A nanobody against bacterial ribosomal protein uL24

The target was uL24, a protein of the bacterial large ribosomal subunit: MKVKKGDLVKVIAGKDKGKEGKVLRVIPKENKVIVENVRIVKRHQRPTQRLREGGIIEREAPIDASNVMVICPSCNKPTRIGYRFMEEKKVRFCKKCGEIVDKV

The starting binder was this nanobody: QVQLQESGGGLVQPGGSLRLSCAASGSLSSFNIMGWYRQVPGKERELVATISRRGVTNFADSARGRFTISRGNAKNTVYLQMNNLKPEDTAVYYCWSRDFGYSAYQTWGQGTQVTVSS

Backbone model:
Amino acid sequence: MKVKKGDLVKVIAGKDKGKEGKVLRVIPKENKVIVENVRIVKRHQRPTQRLREGGIIEREAPIDASNVMVICPSCNKPTRIGYRFMEEKKVRFCKKCGEIVDKV
Amino acid sequence: QVQLQESGGGLVQPGGSLRLSCAASGSLSSFNIMGWYRQVPGKERELVATISRRGVTNFADSARGRFTISRGNAKNTVYLQMNNLKPEDTAVYYCWSRDFGYSAYQTWGQGTQVTVSS
Repeated sequence: MKVKKGDLVKVIAGKDKGKEGKVLRVIPKENKVIVENVRIVKRHQRPTQRLREGGIIEREAPIDASNVMVICPSCNKPTRIGYRFMEEKKVRFCKKCGEIVDKV
Repeated sequence: QVQLQESGGGLVQPGGSLRLSCAASGSLSSFNIMGWYRQVPGKERELVATISRRGVTNFADSARGRFTISRGNAKNTVYLQMNNLKPEDTAVYYCWSRDFGYSAYQTWGQGTQVTVSS
């Protein structure tokens, strides 16, 4: 996937459009990402015989990776990602400013 | 946590120059951007210039060619050199930073007034 854990991304589609957040996890098999403070869902834990008190749990739900763009750490703009090789390592680069976006 | 302190604002005649400074205290990762935004009362803050820790700059069209931005040797201080100032440059100038390392959140300074008037 072009998006990696730890990237800052901007949501470009859907009800969270315009929000920015850090990628907490990627789910490559589904082409999905979990983004900090994006798509917060509440889950009620219903009372049961063993658990007499329910609760509310909030967490980020996965979103389609096509709905986000990486924010370049050099130019601070949402950008498409390209690939190039440097010393036989494949690295990501920002298509807007040309700088490498991977942490070294 | 990082804190930003601006200095260097003031009153200047059209065509004049000012140099703004911003010092960051606290921790910045090696993966950050610093820069300047400005705000005229009643309007939204607008970008002026940014500079990455590696020296990559970005300028708003209104600043391109007239302003330069640099970082000090320790990378915790950023400078905005403003030349050929116009009355339209009158605003409160805010130092700004974004850390792409640990938290990725933005930090703002308190602002310094720049007034360009005869």

The site centred on the target's stretch from Ile71 to Asn76, mostly loop, with Leu8, Glu20 and Lys22 on nearby strands. From the binder's CDR3, Phe100 lay against target Leu8, Ile71, Cys72 and Pro73, while Arg98 reached target Leu8, Glu20 and Asn76. CDR1 and CDR2 met the same loop and extended to target Lys103 and Glu99. Numbering is sequential along each chain rather than by an antibody scheme. All structures and changes in binding described here were computed, and none was measured.

The first step put proline in place of the binder's Ile33 and tyrosine in place of Ser103, and predicted affinity fell sharply. Ile33 had rested on target Pro73, Ser74 and Asn76, whereas Ser103 only grazed target Glu36. The variant could not be placed reliably. Proline removes a backbone NH and may have distorted CDR1, though the two mutations were not separated.

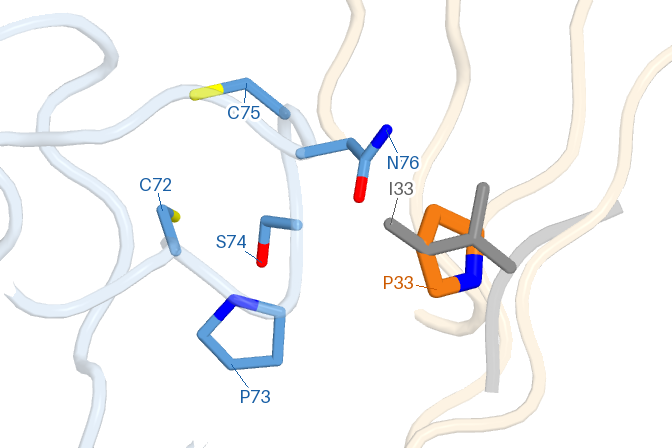
Proline in place of Ile33 beside target Cys72 to Asn76, with the old side chain gray, the new one orange and target residues blue. These views use one predicted model apiece and draw its polar contacts as dashes; the text goes by what most predictions agree on, which may be fewer bonds.

Phenylalanine in place of Arg54, together with glutamate in place of Phe100, also scored far below the start. Arg54 had formed a salt bridge with target Glu99, and Phe100 had covered the largely nonpolar patch around target Leu8 and Pro73. No convincing complex emerged. Either losing the ion pair or burying a carboxylate could account for that.

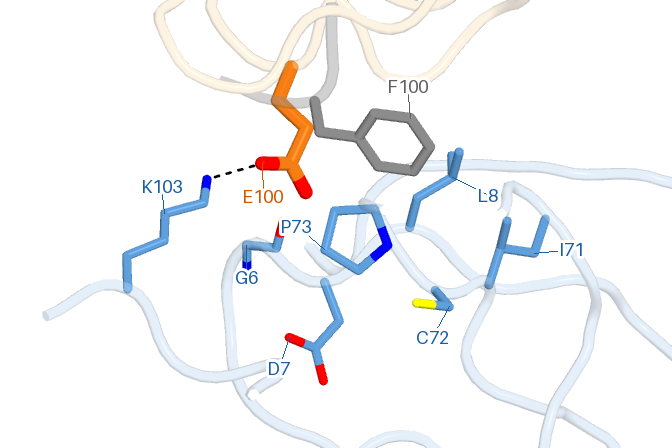
Glutamate in place of Phe100, near target Leu8, Ile71, Cys72 and Pro73.

Threonine in place of Ser52 brought a predicted loss. This CDR2 serine had sat against target Ser74, and with threonine the binding mode became uncertain. Since the difference is one methyl group, there may be little room for branching here.

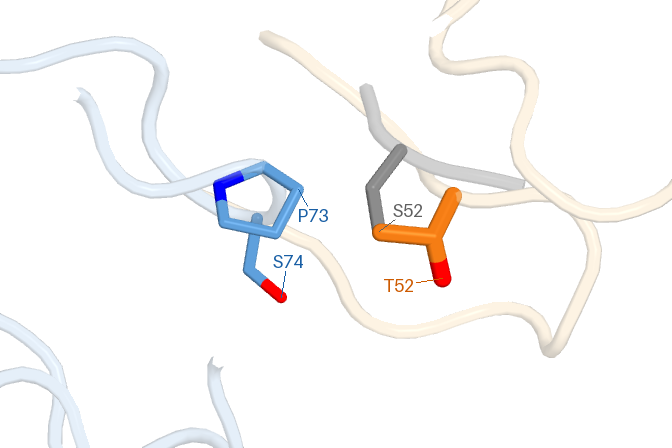
Threonine in place of Ser52, next to target Pro73 and Ser74.

With alanine in place of Val56 and lysine in place of Phe100, predicted affinity was far lower. Val56 had touched target Ser74 and Glu99, and the variant had no dependable pose. A positive charge probably suited the patch under Phe100 no better than a negative one, although trimming the valine may have contributed.

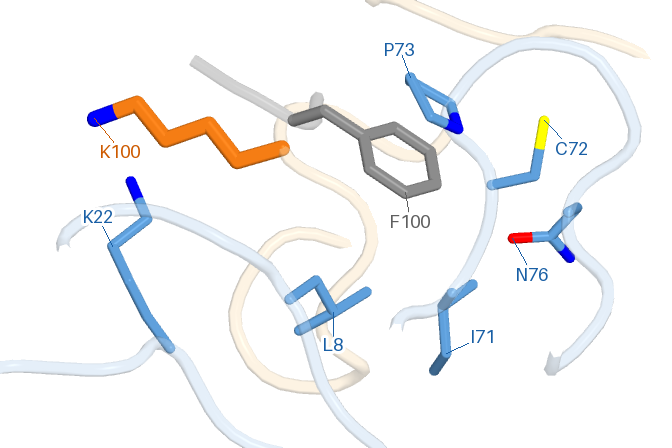
Lysine in place of Phe100, overlaid on the earlier pose among target Leu8, Lys22, Ile71 and Pro73.

Glutamine in place of Ile33, on its own, caused a large predicted loss. No trustworthy arrangement replaced the isoleucine's packing against target Pro73, Ser74 and Asn76. That suggests this position prefers a hydrocarbon side chain, even though some of the residues it faces are polar.

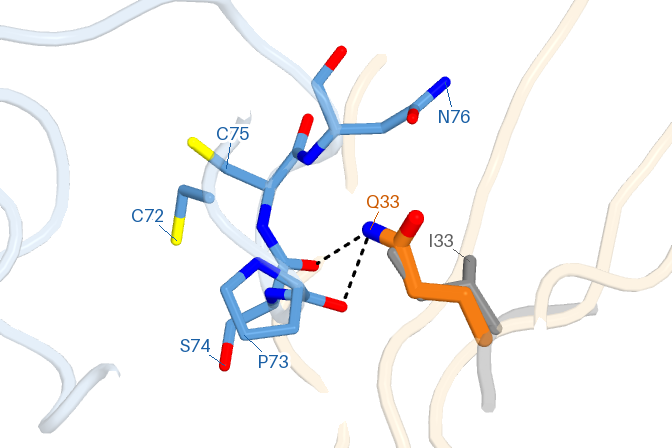
Glutamine in place of Ile33, facing target Cys72 to Asn76.

Next came leucine in place of Ile33 and threonine in place of Tyr105, and predicted affinity rose. Leucine lay along target Ser74, Cys75 and Asn76, exchanging the Pro73 contact for Cys75, while neither residue at binder position 105 engaged the target steadily. Binder Tyr37 gained a hydrogen bond to target Asn76, and binder Asn58 met target Cys75. In return, the binder's Phe31 left target Pro73, its Ser52 left target Ser74, and its Arg54 lost the salt bridge. Moving the side chain's branch point outward may have reseated the loop, but the gain cannot be assigned to leucine alone. Both mutations entered the working design.

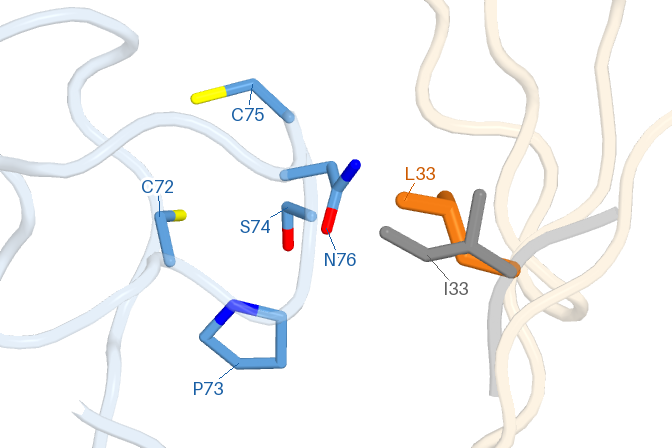
Leucine in place of Ile33, alongside target Cys72 to Asn76.

Glycine in place of Tyr102 scored above that design and was kept. By this stage the tyrosine only brushed target Lys22, whereas glycine made a backbone hydrogen bond to it, as the tyrosine had at the start. Binder Phe31 returned to target Pro73, and Phe100 gave up a contact with target Asn76. Glycine's conformational freedom plausibly let the CDR3 backbone approach the strand more comfortably.

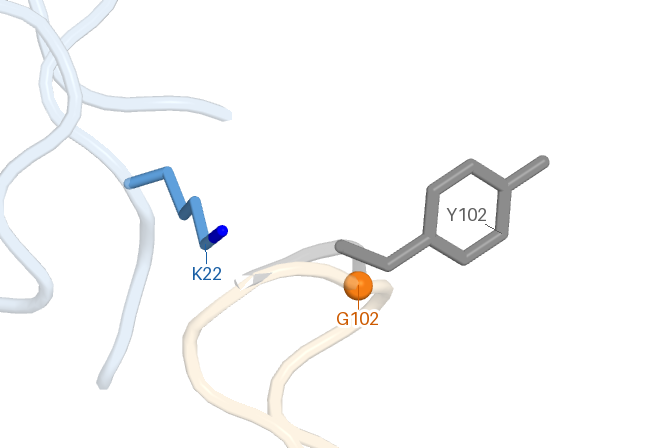
Glycine in place of Tyr102, with target Lys22.

Isoleucine in place of Leu33, combined with lysine in place of Val56, left predicted affinity about the same. The leucine had been touching target Ser74 and Asn76, and isoleucine touched Cys75 instead. Lysine kept the valine's contact with target Glu99, without a salt bridge, and added target Ser74, which binder Ser52 also regained. Either aliphatic residue seemed acceptable at position 33, unless the two mutations offset each other. Neither was carried forward.

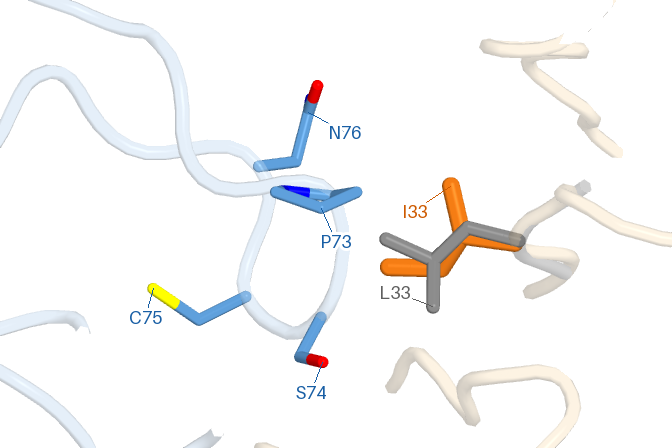
Isoleucine in place of Leu33, beside target Pro73 to Asn76.

Histidine in place of Arg53 gave a predicted gain and joined the working design. Neither side chain held a steady contact with the target, although neighbouring Ser52 settled back onto target Ser74. An indirect effect on CDR2 is possible, but the contacts do not really explain this result.

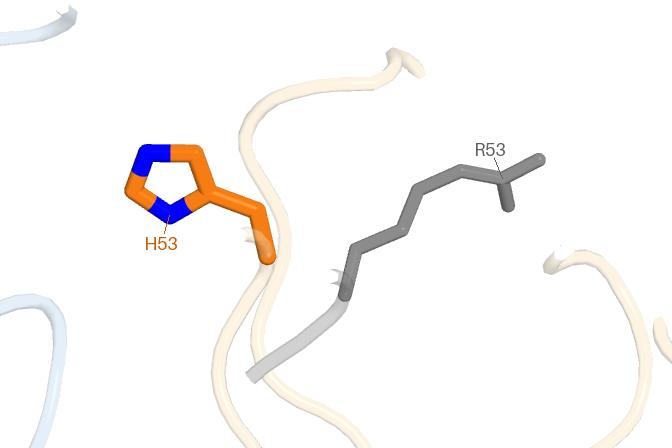
Histidine in place of Arg53, with no target residue near enough to show.

Predicted affinity dropped steeply with threonine in place of Arg98. The arginine had leaned on target Leu8, paired with Glu20 and hydrogen bonded to Asn76, and without it no reliable pose was found. Threonine is short and neutral, so it presumably lacked both the reach and the charge to link those residues.

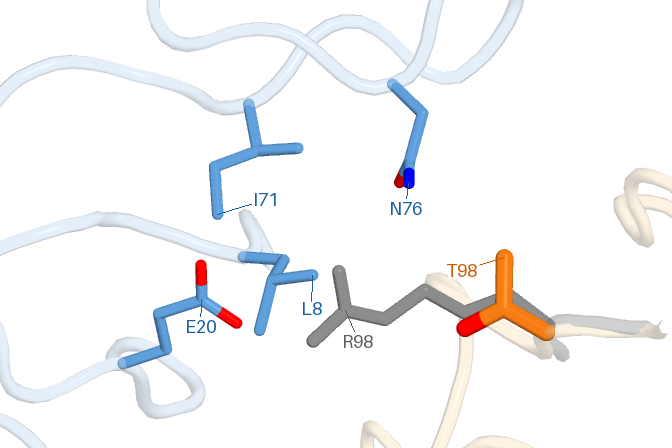
Threonine in place of Arg98, overlaid on the earlier pose with target Leu8, Glu20, Ile71 and Asn76.

A step with aspartate in place of Ser52 and asparagine in place of Asp99 scored far below the working design. The serine had contacted target Ser74, while binder Asp99 only skimmed target Lys22. The variant's placement was uncertain. As with threonine, a larger residue at position 52 may have fitted poorly, but removing the charge near the target lysine could also have mattered.

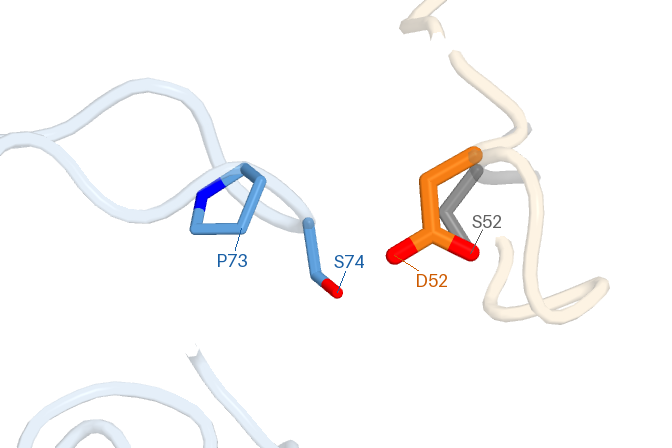
Aspartate in place of Ser52, superimposed on the earlier pose by target Pro73 and Ser74.

Arginine in place of Ser103 made no appreciable difference to predicted affinity and was not adopted. The serine had no persistent partner, and arginine made only glancing contact with target Lys22. This position probably lay at the rim, where a long side chain could remain in solvent.

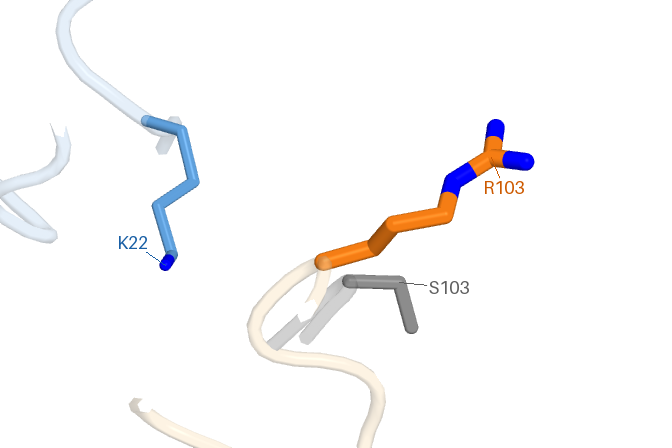
Arginine in place of Ser103, near target Lys22.

Glutamine in place of Phe31 and tyrosine in place of Phe100 together produced a large predicted loss. Glutamine abandoned Phe31's contacts with target Pro73 and Lys103. Tyrosine retained target Leu8, Cys72 and Pro73, along with the backbone hydrogen bond that Phe100 by now made to target Lys22. It added hydrogen bonds to target Asn76 and the Cys72 backbone but lost Ile71, and binder Ser52 slipped off target Ser74. The new polar bonds apparently did not repay the lost packing, though either mutation could have been the main cause.

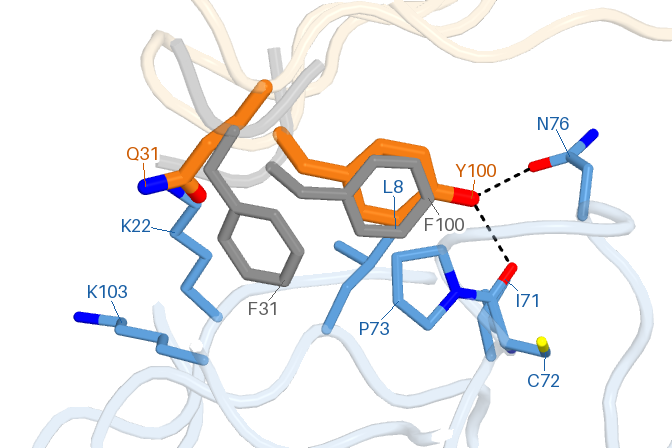
Tyrosine in place of Phe100 and glutamine in place of Phe31, with target Leu8, Ile71 to Pro73, Asn76 and Lys103.

With methionine in place of Arg98 and glutamate in place of the binder's Asp99, predicted affinity was again far lower, and no pose was dependable. Methionine might still reach target Leu8, but it cannot reproduce arginine's polar bonds to target Glu20 and Asn76. That fits the result for threonine at position 98, although lengthening the acidic residue near target Lys22 may have added to the loss.

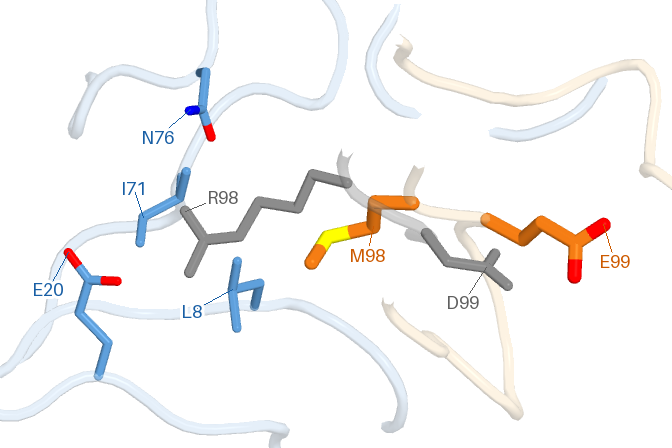
Methionine in place of Arg98 and glutamate in place of Asp99, with target Leu8, Glu20, Ile71 and Asn76.

Methionine in place of Phe100 lowered predicted affinity greatly. It still touched target Leu8 and Pro73, but lost Ile71, Cys72 and the backbone hydrogen bond to Lys22. Binder Gly102 also lost its bond to that lysine, and Ser52 left target Ser74. Because this mutation came alone, it suggests that hydrophobicity was not enough: the flat, rigid ring probably both filled the patch and positioned the CDR3 backbone.

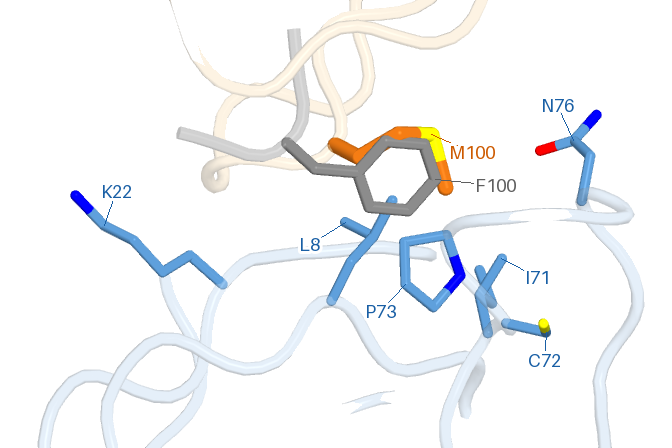
Methionine in place of Phe100, among target Leu8, Lys22, Ile71, Cys72 and Pro73.

Tryptophan in place of Phe31, paired with glutamate in place of Arg98, scored far below the working design. No credible complex remained to show whether tryptophan could cover target Pro73 and Lys103 as phenylalanine had. Glutamate would face target Glu20 with a like charge where there had been a salt bridge, which may be explanation enough, so the effect of tryptophan stayed unresolved.

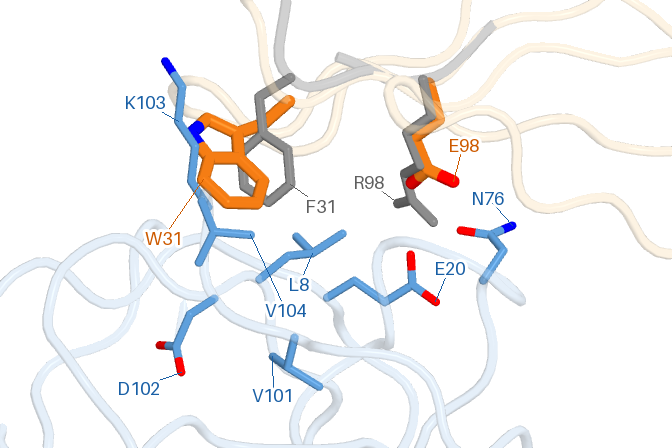
Tryptophan in place of Phe31 and glutamate in place of Arg98, overlaid on the earlier pose with target Leu8, Glu20, Asn76 and Lys103.

The best design overall carried leucine in place of Ile33, histidine in place of Arg53, glycine in place of Tyr102 and threonine in place of Tyr105. Its predicted affinity was far higher than that of the start, and its interface was modelled with moderate confidence.

Its sequence was: QVQLQESGGGLVQPGGSLRLSCAASGSLSSFNLMGWYRQVPGKERELVATISHRGVTNFADSARGRFTISRGNAKNTVYLQMNNLKPEDTAVYYCWSRDFGGSATQTWGQGTQVTVSS

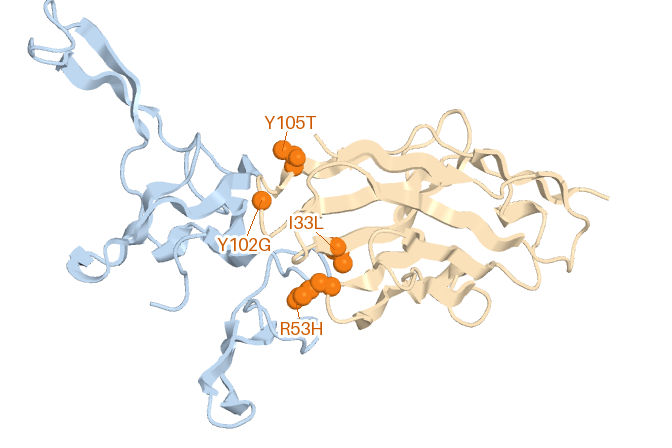
The whole final complex, with the target pale blue, the binder pale orange and side chains that differ from the start as orange spheres.

Against this target, the predictions favored a binder anchored by two CDR3 residues: phenylalanine at 100, covering target Leu8 and Ile71 to Pro73, and arginine at 98, linking target Leu8, Glu20 and Asn76. Around them they favored leucine or isoleucine at binder position 33, a small serine at 52, and glycine at 102 with its backbone bonded to target Lys22. They also supported histidine at 53, for unclear reasons, and keeping Phe31 against target Pro73 and Lys103, though that residue was never changed alone. They disfavored glutamine at 33, threonine at 52 or 98, and methionine at 100. On the weaker evidence of paired mutations, they also argued against proline at 33, aspartate at 52, other replacements for Arg98, and a charge or hydroxyl at 100.